Shaping an antibody against a 2Fe-2S domain

A lysine stood out on the target, a 2Fe-2S iron-sulfur cluster binding domain-containing protein from a Gammaproteobacteria bacterium. It carried a positive charge in a site rich in acidic residues, just ahead of a run of strand leucines. An antibody Fv was modelled against this surface, and each new design was compared with the best so far, the incumbent. All structures and binding effects here were computed and would need experiments to confirm them.

Target sequence: MAETIHHVTVLPSGESFACTAQQSVLAAAHEANILISYSCRSGQCGSCMGKLLLGEIQYPAGLPDAISTAQAEAGYVLFCSAFATSDLTIELIEPEFAQD

Starting antibody: VH: EVQLVESGGGVVQPGRSLRLSCAASGFDIEKDDMHWVRQAPGKGPEWVAVIFSELSFAHSADSVKGRFTISRDNSFNTLYLQMNSLGPEDTAVYYCAREKAERIGGRIILTLAFWGQGTLVTVSS VL: QSVLTQPPSVSGAPGQRVTISCTGSSSNIGAGFSVHWYQQLPGRAPKLLIFDNNRRPSGVPDRFSGSKSGTSASLAITGLQTEDEAYYYCQSGDYSLFAWVFGGGTKVTVL

Folding the sequences together gives this model.
């Protein structure tokens, strides 16, 4: 069976990595050694928030508790829980402080 | 009620500059991704640029990159498009549009849900 | 030309069914992007008609429907009415252009 592979591009750096339908966006980034150097430093799903710039995602278990309905409707995405349903272009939030 | 009103269009000679404005009401322009989309006479729409909510990052189409700059003034709730080095190929009705992130059954999908009525830019000698 | 290809016109009598094709490629519709459709009346801005391939915003009659398969999409109008005379545009994301892309538009004429 063919494995669907999506490409994820991180702006502004332009780094990219492959993301299968069976892994979260964050898990795929870690496999490709793409470091998340600006966002929250906790290393857990609540701190993996960013902005979806182009493309579409799915949360297989529904909206995670760490992201509000209002944030989701504003285009914020929790990448440790999100799965790509198309190729993606994303930006990780670079906080002065952690923003969530 | 959401309203977007574009202004600043007109007839200009090739090589000149023009600045378009889009006055927004009924929502905070800072909270949404905002776009410019243009439509040449008799043609389909062409996406021009986006400025992302609460971020300083913007992105534009290759056809206008380096010539057009999207920006906003949150205190006036207004979106701008600075257009430099205009040519005949830039002749179009320019729309501002508000993006909406639709949440459907765990999916996040981006749409251009709200459009202004547009402002006409004609570049001719 | 437009990145997505649509027929320039279709026509039908009142009550008939018309369809509008939207042909893309592996970099847009074929990359998993949803297809959205817009209706544009003369002198007006485009208005979202169908999103996420087949979903209708509130207020859009159920005689409008959409589908997506492979690298193409289709809009269908059943029970065609005179007020449906307009231009219709498909739209997708495109990863190779890092852009939102539209079709060239289809004029629906009611006979």
């Amino acid at each position: 069976m063919a494995e669907t592979i999506h490409h994820v591009t991180v702006l502004p750096s332009g780094e990219s990595f492959a993301c299968t339908a069976q892994q979260s966006v964050l898990a795929a980034a870690h496999e490709a050694n793409i470091l998340i150097s600006y966002s929250c430093r906790s290393g857990q799903c609540g701190s993996c928030m960013g902005k979806l710039l182009l493309g579409e995602i799915q949360y297989p278990a529904g909206l995670p508790d760490a992201i509000s309905t209002a944030q989701a409707e504003a285009g914020y995405v929790l990448f440790c829980s999100a799965f790509a349903t198309s190729d993606l272009t994303i930006e990780l939030i670079e906080p002065e402080f952690a923003q969530d | 009620e959401v309203q977007l009103v574009e202004s600043g269009g007109g007839v200009v000679q090739p090589g000149r500059s023009l600045r378009l404005s889009c006055a927004a009401s009924g929502f905070d322009i800072e909270k949404d991704d905002m776009h410019w989309v243009r439509q040449a006479p008799g043609k389909g729409p062409e996406w021009v640029a986006v400025i992302f909510s609460e971020l300083s990052f913007a992105h534009s189409a290759d056809s206008v990159k380096g010539r057009f700059t999207i920006s906003r003034d949150n205190s006036f709730n207004t979106l701008y498009l600075q257009m430099n080095s205009l040519g005949p190929e830039d002749t179009a009705v320019y729309y501002c549009a508000r993006e909406k992130a639709e949440r459907i059954g765990g999916r996040i999908i981006l749409t251009l849900a709200f459009w202004g009525q547009g402002t006409l830019v004609t570049v001719s000698s | 030309q437009s990145v997505l290809t649509q027929p320039p016109s279709v026509s039908g009598a009142p009550g008939q069914r018309v369809t509008i094709s939207c042909t893309g490629s592996s970099s847009n519709i074929g990359a998993g992007f949803s297809v959205h459709w817009y209706q544009q009346l003369p002198g007006r801005a485009p208005k979202l008609l169908i999103f996420d391939n087949n979903r209708r915003p509130s207020g859009v009659p159920d005689r409008f429907s959409g589908s997506k398969s492979g690298t193409s999409a289709s809009l269908a109008i059943t029970g065609l009415q005179t007020e449906d005379e307009a231009y219709y545009y498909c739209q997708s994301g495109d990863y190779s252009l890092f852009a939102w892309v539209f079709g060239g538009g289809t004029k629906v004429t009611v006979l």

Antibody residues are marked VH or VL, and unmarked residues belong to the target. Numbering runs sequentially along each chain.

The first design was VL G32L + VL Y95F. VL G32 in CDR-L1 had grazed E56, T85 and S86, while VL Y95 in CDR-L3 rested against D87. The pair seemed to leave predicted affinity lower. No reliable bound arrangement emerged, so neither replacement could be singled out.

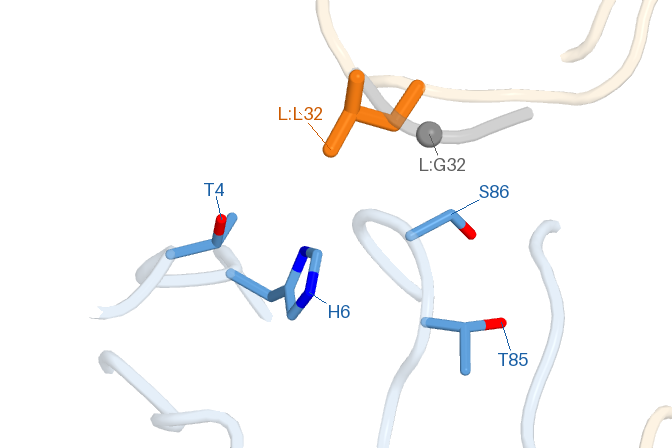
VL G32L near H6, T85 and S86, with the old side chain gray, the new one orange and target residues blue. In every panel, a dashed line is a polar contact in that particular model; the text counts only contacts that most of the models share.

VH A101S + VL S34D changed a CDR-H3 alanine lying against E73 and a CDR-L1 serine hydrogen-bonded to E56. Predicted binding dropped. The new contacts were uncertain, but an aspartate so near E56 may have been repelled.

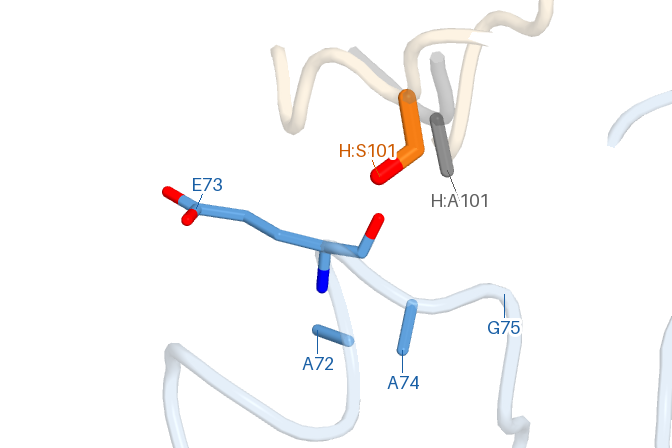
VH A101S near E73, overlaid on the earlier design's pose.

In VH R107Y + VL A31N, the CDR-H3 arginine had formed a salt bridge with E56 and leaned on Q58, and the CDR-L1 alanine had shared a backbone hydrogen bond with D87. Modelled engagement intensified greatly, and this design became the incumbent. VH Y107 hydrogen-bonded to Q58 and lay against Q58 and T85, while VL N31 bonded to both the backbone and side chain of D87. VL Y95 also gained contact with H7 and T9, including a hydrogen bond to T9. The broader packing and added polar contacts probably outweighed the lost salt bridge, though each replacement's share was unknown.

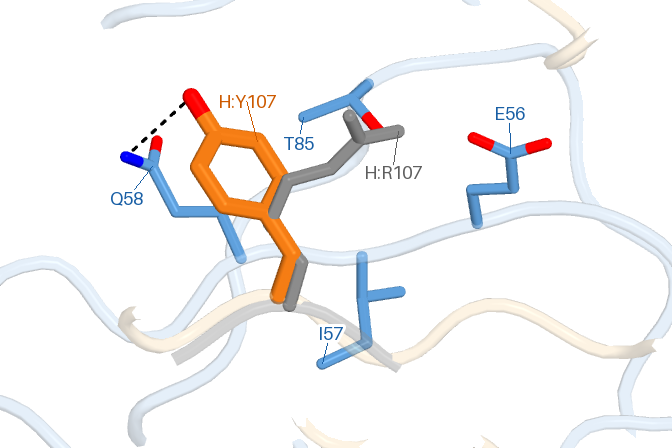
VH R107Y beside E56, Q58 and T85.

VH Y107K + VH I108P + VH I109T rewrote a stretch of CDR-H3. The tyrosine had touched Q58 and T85, VH I108 had paired backbones with I57, and VH I109 had rested on E56. Computed affinity appeared to end up far lower, with no dependable placement. Proline lacks a backbone NH and may have disrupted the pairing with I57.

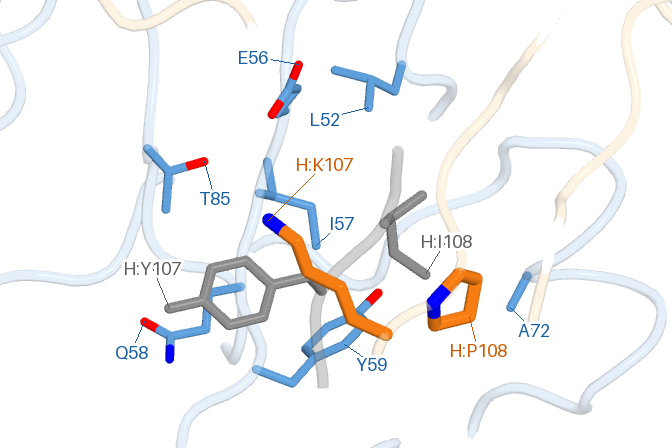
VH I108P and VH Y107K near I57, Q58 and T85, overlaid on the earlier pose.

Next came VH D33W + VH S53D + VL D94F. VH D33 in CDR-H1 had held K51, the site's lysine, in a salt bridge, and VH S53 in CDR-H2 had hydrogen-bonded to it. VL D94 had only brushed L54. Predicted binding fell sharply, and the complex was poorly defined. Trading the lysine's charge partner for a bulky ring was a plausible cause.

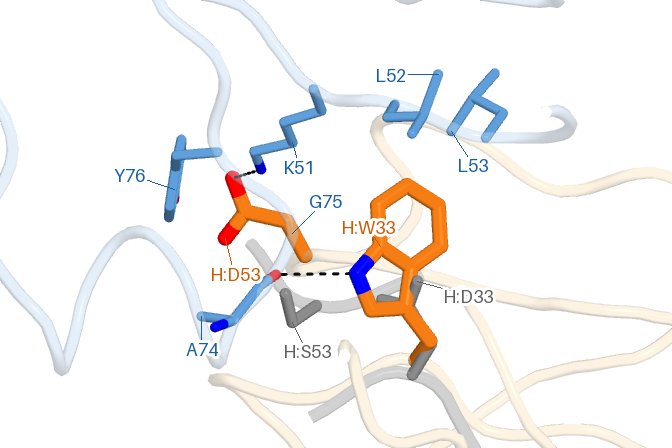
VH D33W and VH S53D around K51 and Y76.

VH I109V trimmed a methyl group from the side chain resting on E56. Modelled engagement strengthened, making this the incumbent. The valine still met E56. VH Y107 now touched E56 too, and exchanged its hydrogen bond to Q58 for one involving backbone. VL S34 lost a hydrogen bond to E56, but the acidic VL D52 no longer sat close to that glutamate. The smaller residue may have let the loops settle with less charge repulsion.

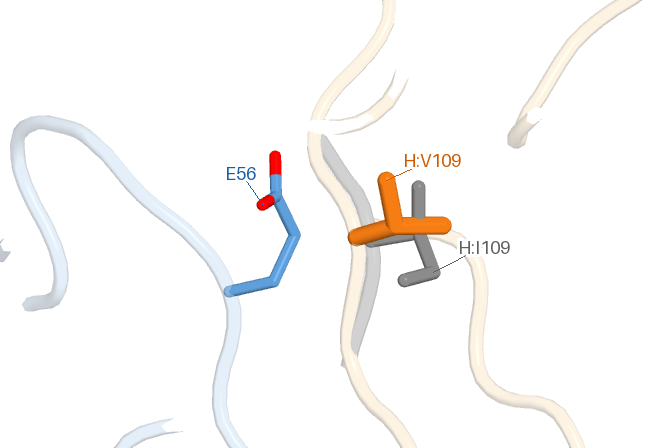
VH I109V beside E56.

VH I108Y put an aromatic ring where isoleucine had nestled against I57 and bonded to its backbone. This seemed to leave predicted affinity much lower. No trustworthy pose showed why, but as a lone replacement it suggested that tyrosine fitted poorly beside the paired backbones.

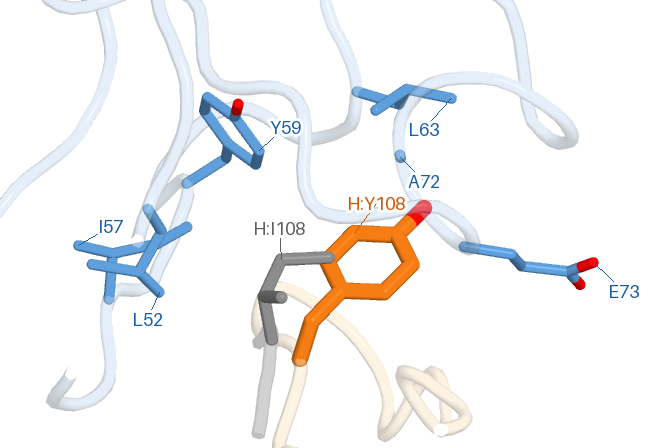
VH I108Y among L52, I57 and Y59.

VH F57I + VH Y107D + VH I108L altered the CDR-H2 phenylalanine covering L11 and L53, the tyrosine spanning E56, Q58 and T85, and the isoleucine on I57. Computed binding dropped steeply, leaving the contacts unresolved. Aromatic surface was removed and an acid added near E56, and either could have hurt.

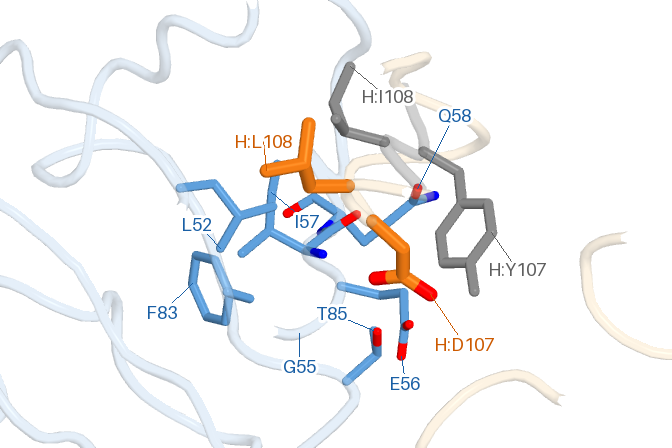
VH I108L and VH Y107D near E56, I57 and Q58, overlaid on the earlier pose.

VL Y95F was then tried alone. The tyrosine had lain across H7, V8, T9, D87 and L88 and hydrogen-bonded to T9. Predicted engagement waned. Phenylalanine kept most of the packing but lost V8 and the bond to T9, suggesting that a ring here was better accommodated when a hydroxyl tethered it.

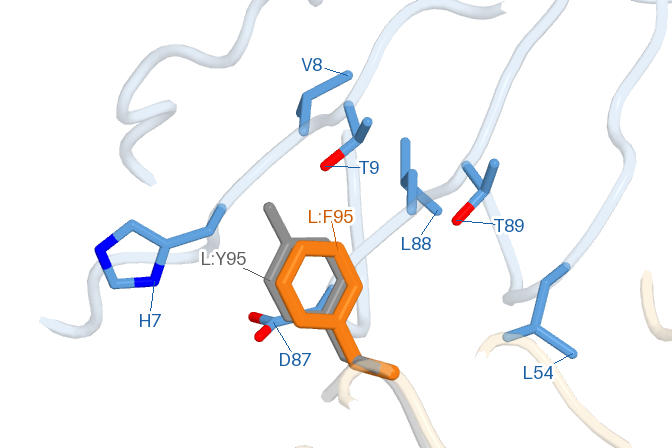
VL Y95F beside H7, V8, T9 and D87.

VH S53W + VL G32Y enlarged the serine bonded to K51 and the glycine skimming E56, T85 and S86. Expected affinity came out far lower, and the antibody could not be placed with confidence. Tryptophan may have crowded the lysine, although the tyrosine's part could not be separated.

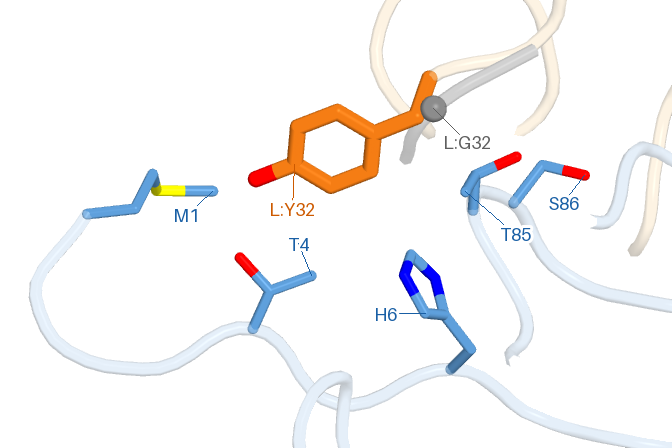
VL G32Y near T4, H6, T85 and S86.

VH S53Q + VH Y107N + VH I108E replaced the same serine, the tyrosine over E56, Q58 and T85, and the isoleucine against I57. Modelled binding fell a long way. No clear pose emerged, but exchanging large packing surfaces for polar groups, including an acid facing an acidic site, was probably costly.

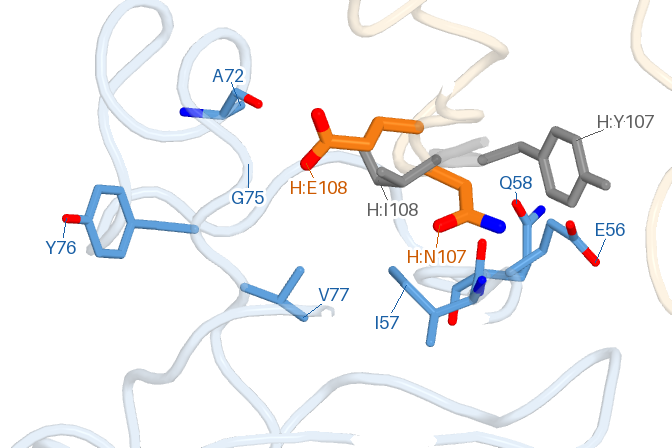
VH Y107N and VH I108E near E56, I57 and Q58, overlaid on the earlier pose.

In VH F52G + VH Y107F + VL A99L, the CDR-H2 phenylalanine had pressed on L53, the tyrosine on E56, Q58 and T85, and the CDR-L3 alanine had just reached L54. Computed engagement weakened greatly, and the geometry was uncertain. Glycine may have left a gap over L53, so the result said little about the tyrosine's hydroxyl.

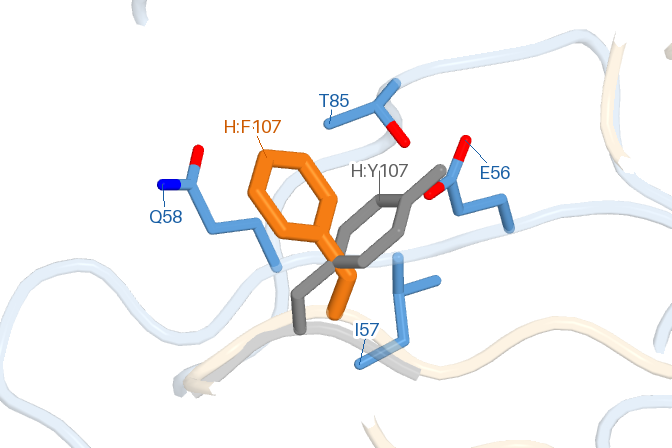
VH Y107F beside E56, Q58 and T85.

VH G106W + VL G32Q + VL A99D built up small residues. VH G106 had paired backbones with Y59, VL G32 had lightly met E56, T85 and S86, and VL A99 had grazed L54. Predicted affinity seemed much lower, with no settled arrangement. Tryptophan might have strained CDR-H3, or aspartate might have been ill suited to the nonpolar L54.

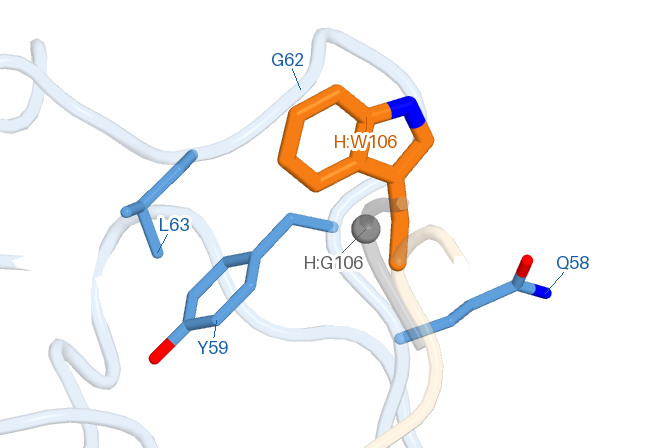
VH G106W near Y59, G62 and L63.

VH F52W + VH E54L + VL S34K changed the ring on L53, a CDR-H2 glutamate hydrogen-bonded to Y76, and a serine with a backbone hydrogen bond to E56. Modelled binding dropped heavily. The contacts could not be read reliably, though leucine's inability to hydrogen-bond through its side chain to Y76 may have contributed.

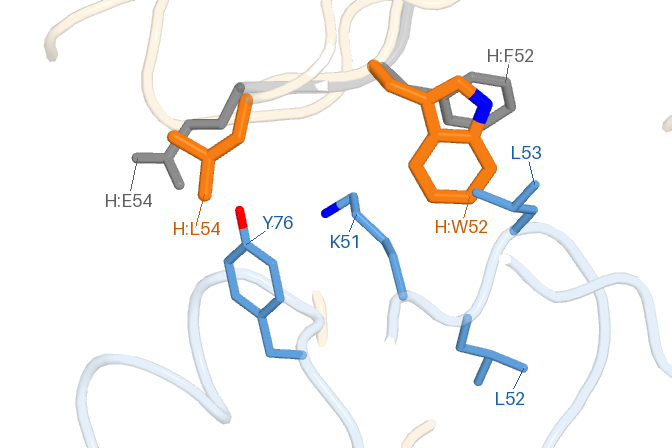
VH F52W and VH E54L near L53 and Y76, overlaid on the earlier pose.

VH D33G + VH F52I + VH L55W involved the aspartate paired with K51, the ring on L53, and a CDR-H2 leucine touching K51, E91 and I93. Predicted engagement waned sharply. VH I52 lay against K51 and L53, but VH G33 scarcely reached K51 and VH W55 only brushed E91 and I93. The hydrogen bond from VH S53 to K51 vanished, as did the backbone pairing of VL N31 with D87. Stripping the lysine of its polar partners was a likely cause.

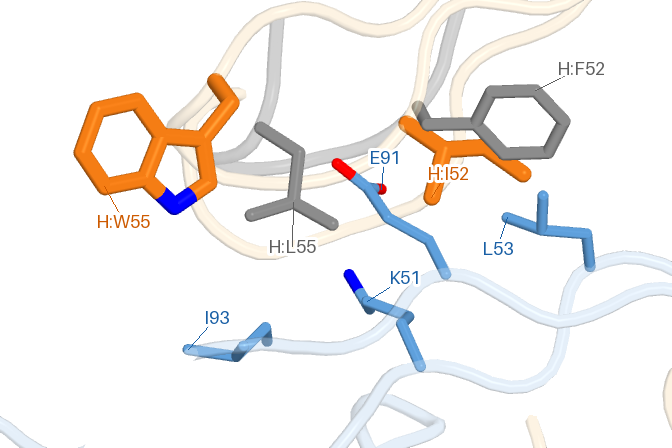
VH L55W and VH F52I among K51, L53, E91 and I93.

VH S53K + VH F57Y + VH G106T replaced the serine bonded to K51, the ring on L11 and L53, and the glycine paired with Y59. Computed affinity appeared far lower. VH K53 lay against Y76 with no bond to K51, and VH Y57 kept only L11. VH T106 preserved the backbone bond and added packing on Y59, but VH Y107 lost its contact with E56 and its bond to Q58. Putting a positive charge near K51 may have been the main penalty.

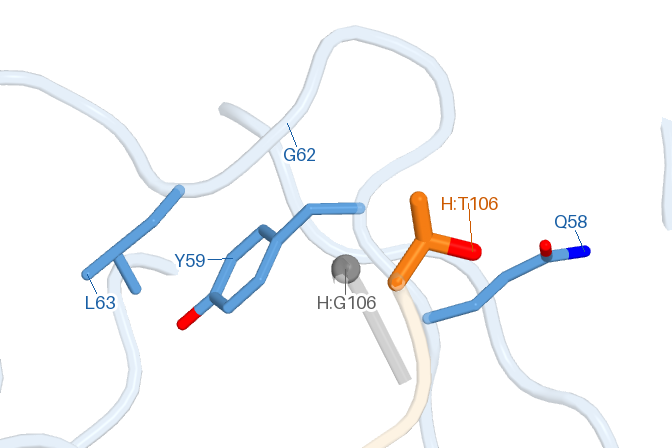
VH G106T near Q58, Y59 and L63.

VL N31R + VL G32M + VL Y95G changed the asparagine bonded to D87, the glycine skimming E56, T85 and S86, and the tyrosine spread over H7, V8, T9, D87 and L88. Predicted binding rose, and this design became the incumbent. VL R31 kept the backbone pairing with D87 and added a salt bridge, VL M32 settled against H6 and S86, and VL G95 made no lasting contact. Elsewhere VH H59 gained L11 and L53, and VH S53 gained a backbone hydrogen bond to Y76, while a few other VH contacts slipped. The CDR-L1 gains plausibly offset the missing ring, but no replacement was tested alone.

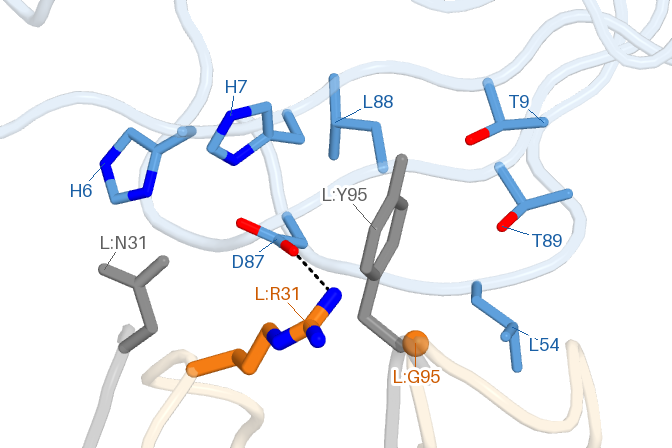
VL N31R and VL Y95G near H7, T9 and D87.

VL G93A + VL G95F added side chains to CDR-L3, where the former glycine had brushed L54 and the latter had no stable partner. Modelled engagement weakened greatly, and no convincing pose remained. A restored ring might have competed for room with VL R31 near D87, or alanine might have distorted the loop.

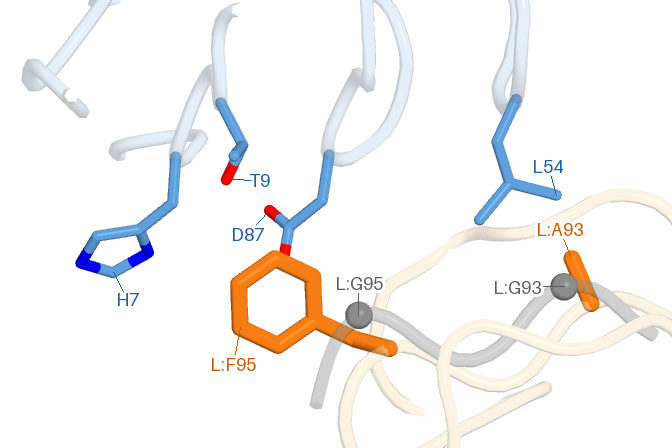
VL G95F and VL G93A near T9, L54 and D87.

The best design overall carried VH R107Y + VH I109V + VL A31R + VL G32M + VL Y95G, and was predicted to bind far better than the start.

Final antibody: VH: EVQLVESGGGVVQPGRSLRLSCAASGFDIEKDDMHWVRQAPGKGPEWVAVIFSELSFAHSADSVKGRFTISRDNSFNTLYLQMNSLGPEDTAVYYCAREKAERIGGYIVLTLAFWGQGTLVTVSS VL: QSVLTQPPSVSGAPGQRVTISCTGSSSNIGRMFSVHWYQQLPGRAPKLLIFDNNRRPSGVPDRFSGSKSGTSASLAITGLQTEDEAYYYCQSGDGSLFAWVFGGGTKVTVL

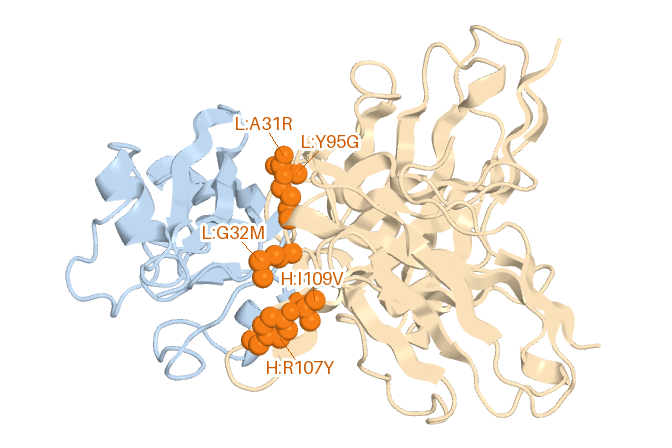
The whole final complex, with the target pale blue, the antibody pale orange and side chains that differ from the start as orange spheres.

The predictions favored a binder that met K51 with an acid at VH 33 and a small hydrogen-bonding residue at VH 53, while VH E54 bonded to Y76. Nonpolar side chains covered the strand leucines: VH L110 on L52, VH F52 on L53, and VL F33 and VL W100 on L54. CDR-H3 did best pairing backbones with Y59 and I57 through VH G106 and VH I108, with tyrosine at VH 107 and the compact valine at VH 109. Around D87, the preferred combination was arginine at VL 31, methionine at VL 32 and glycine at VL 95.

The predictions disfavored tyrosine at VH 108 and phenylalanine in place of tyrosine at VL 95, both tested alone. More tentatively, because the replacements came in groups, they argued against removing the partners of K51, adding bulk or charge at VH 53, putting proline in the paired stretch of CDR-H3, and bringing new acids close to E56.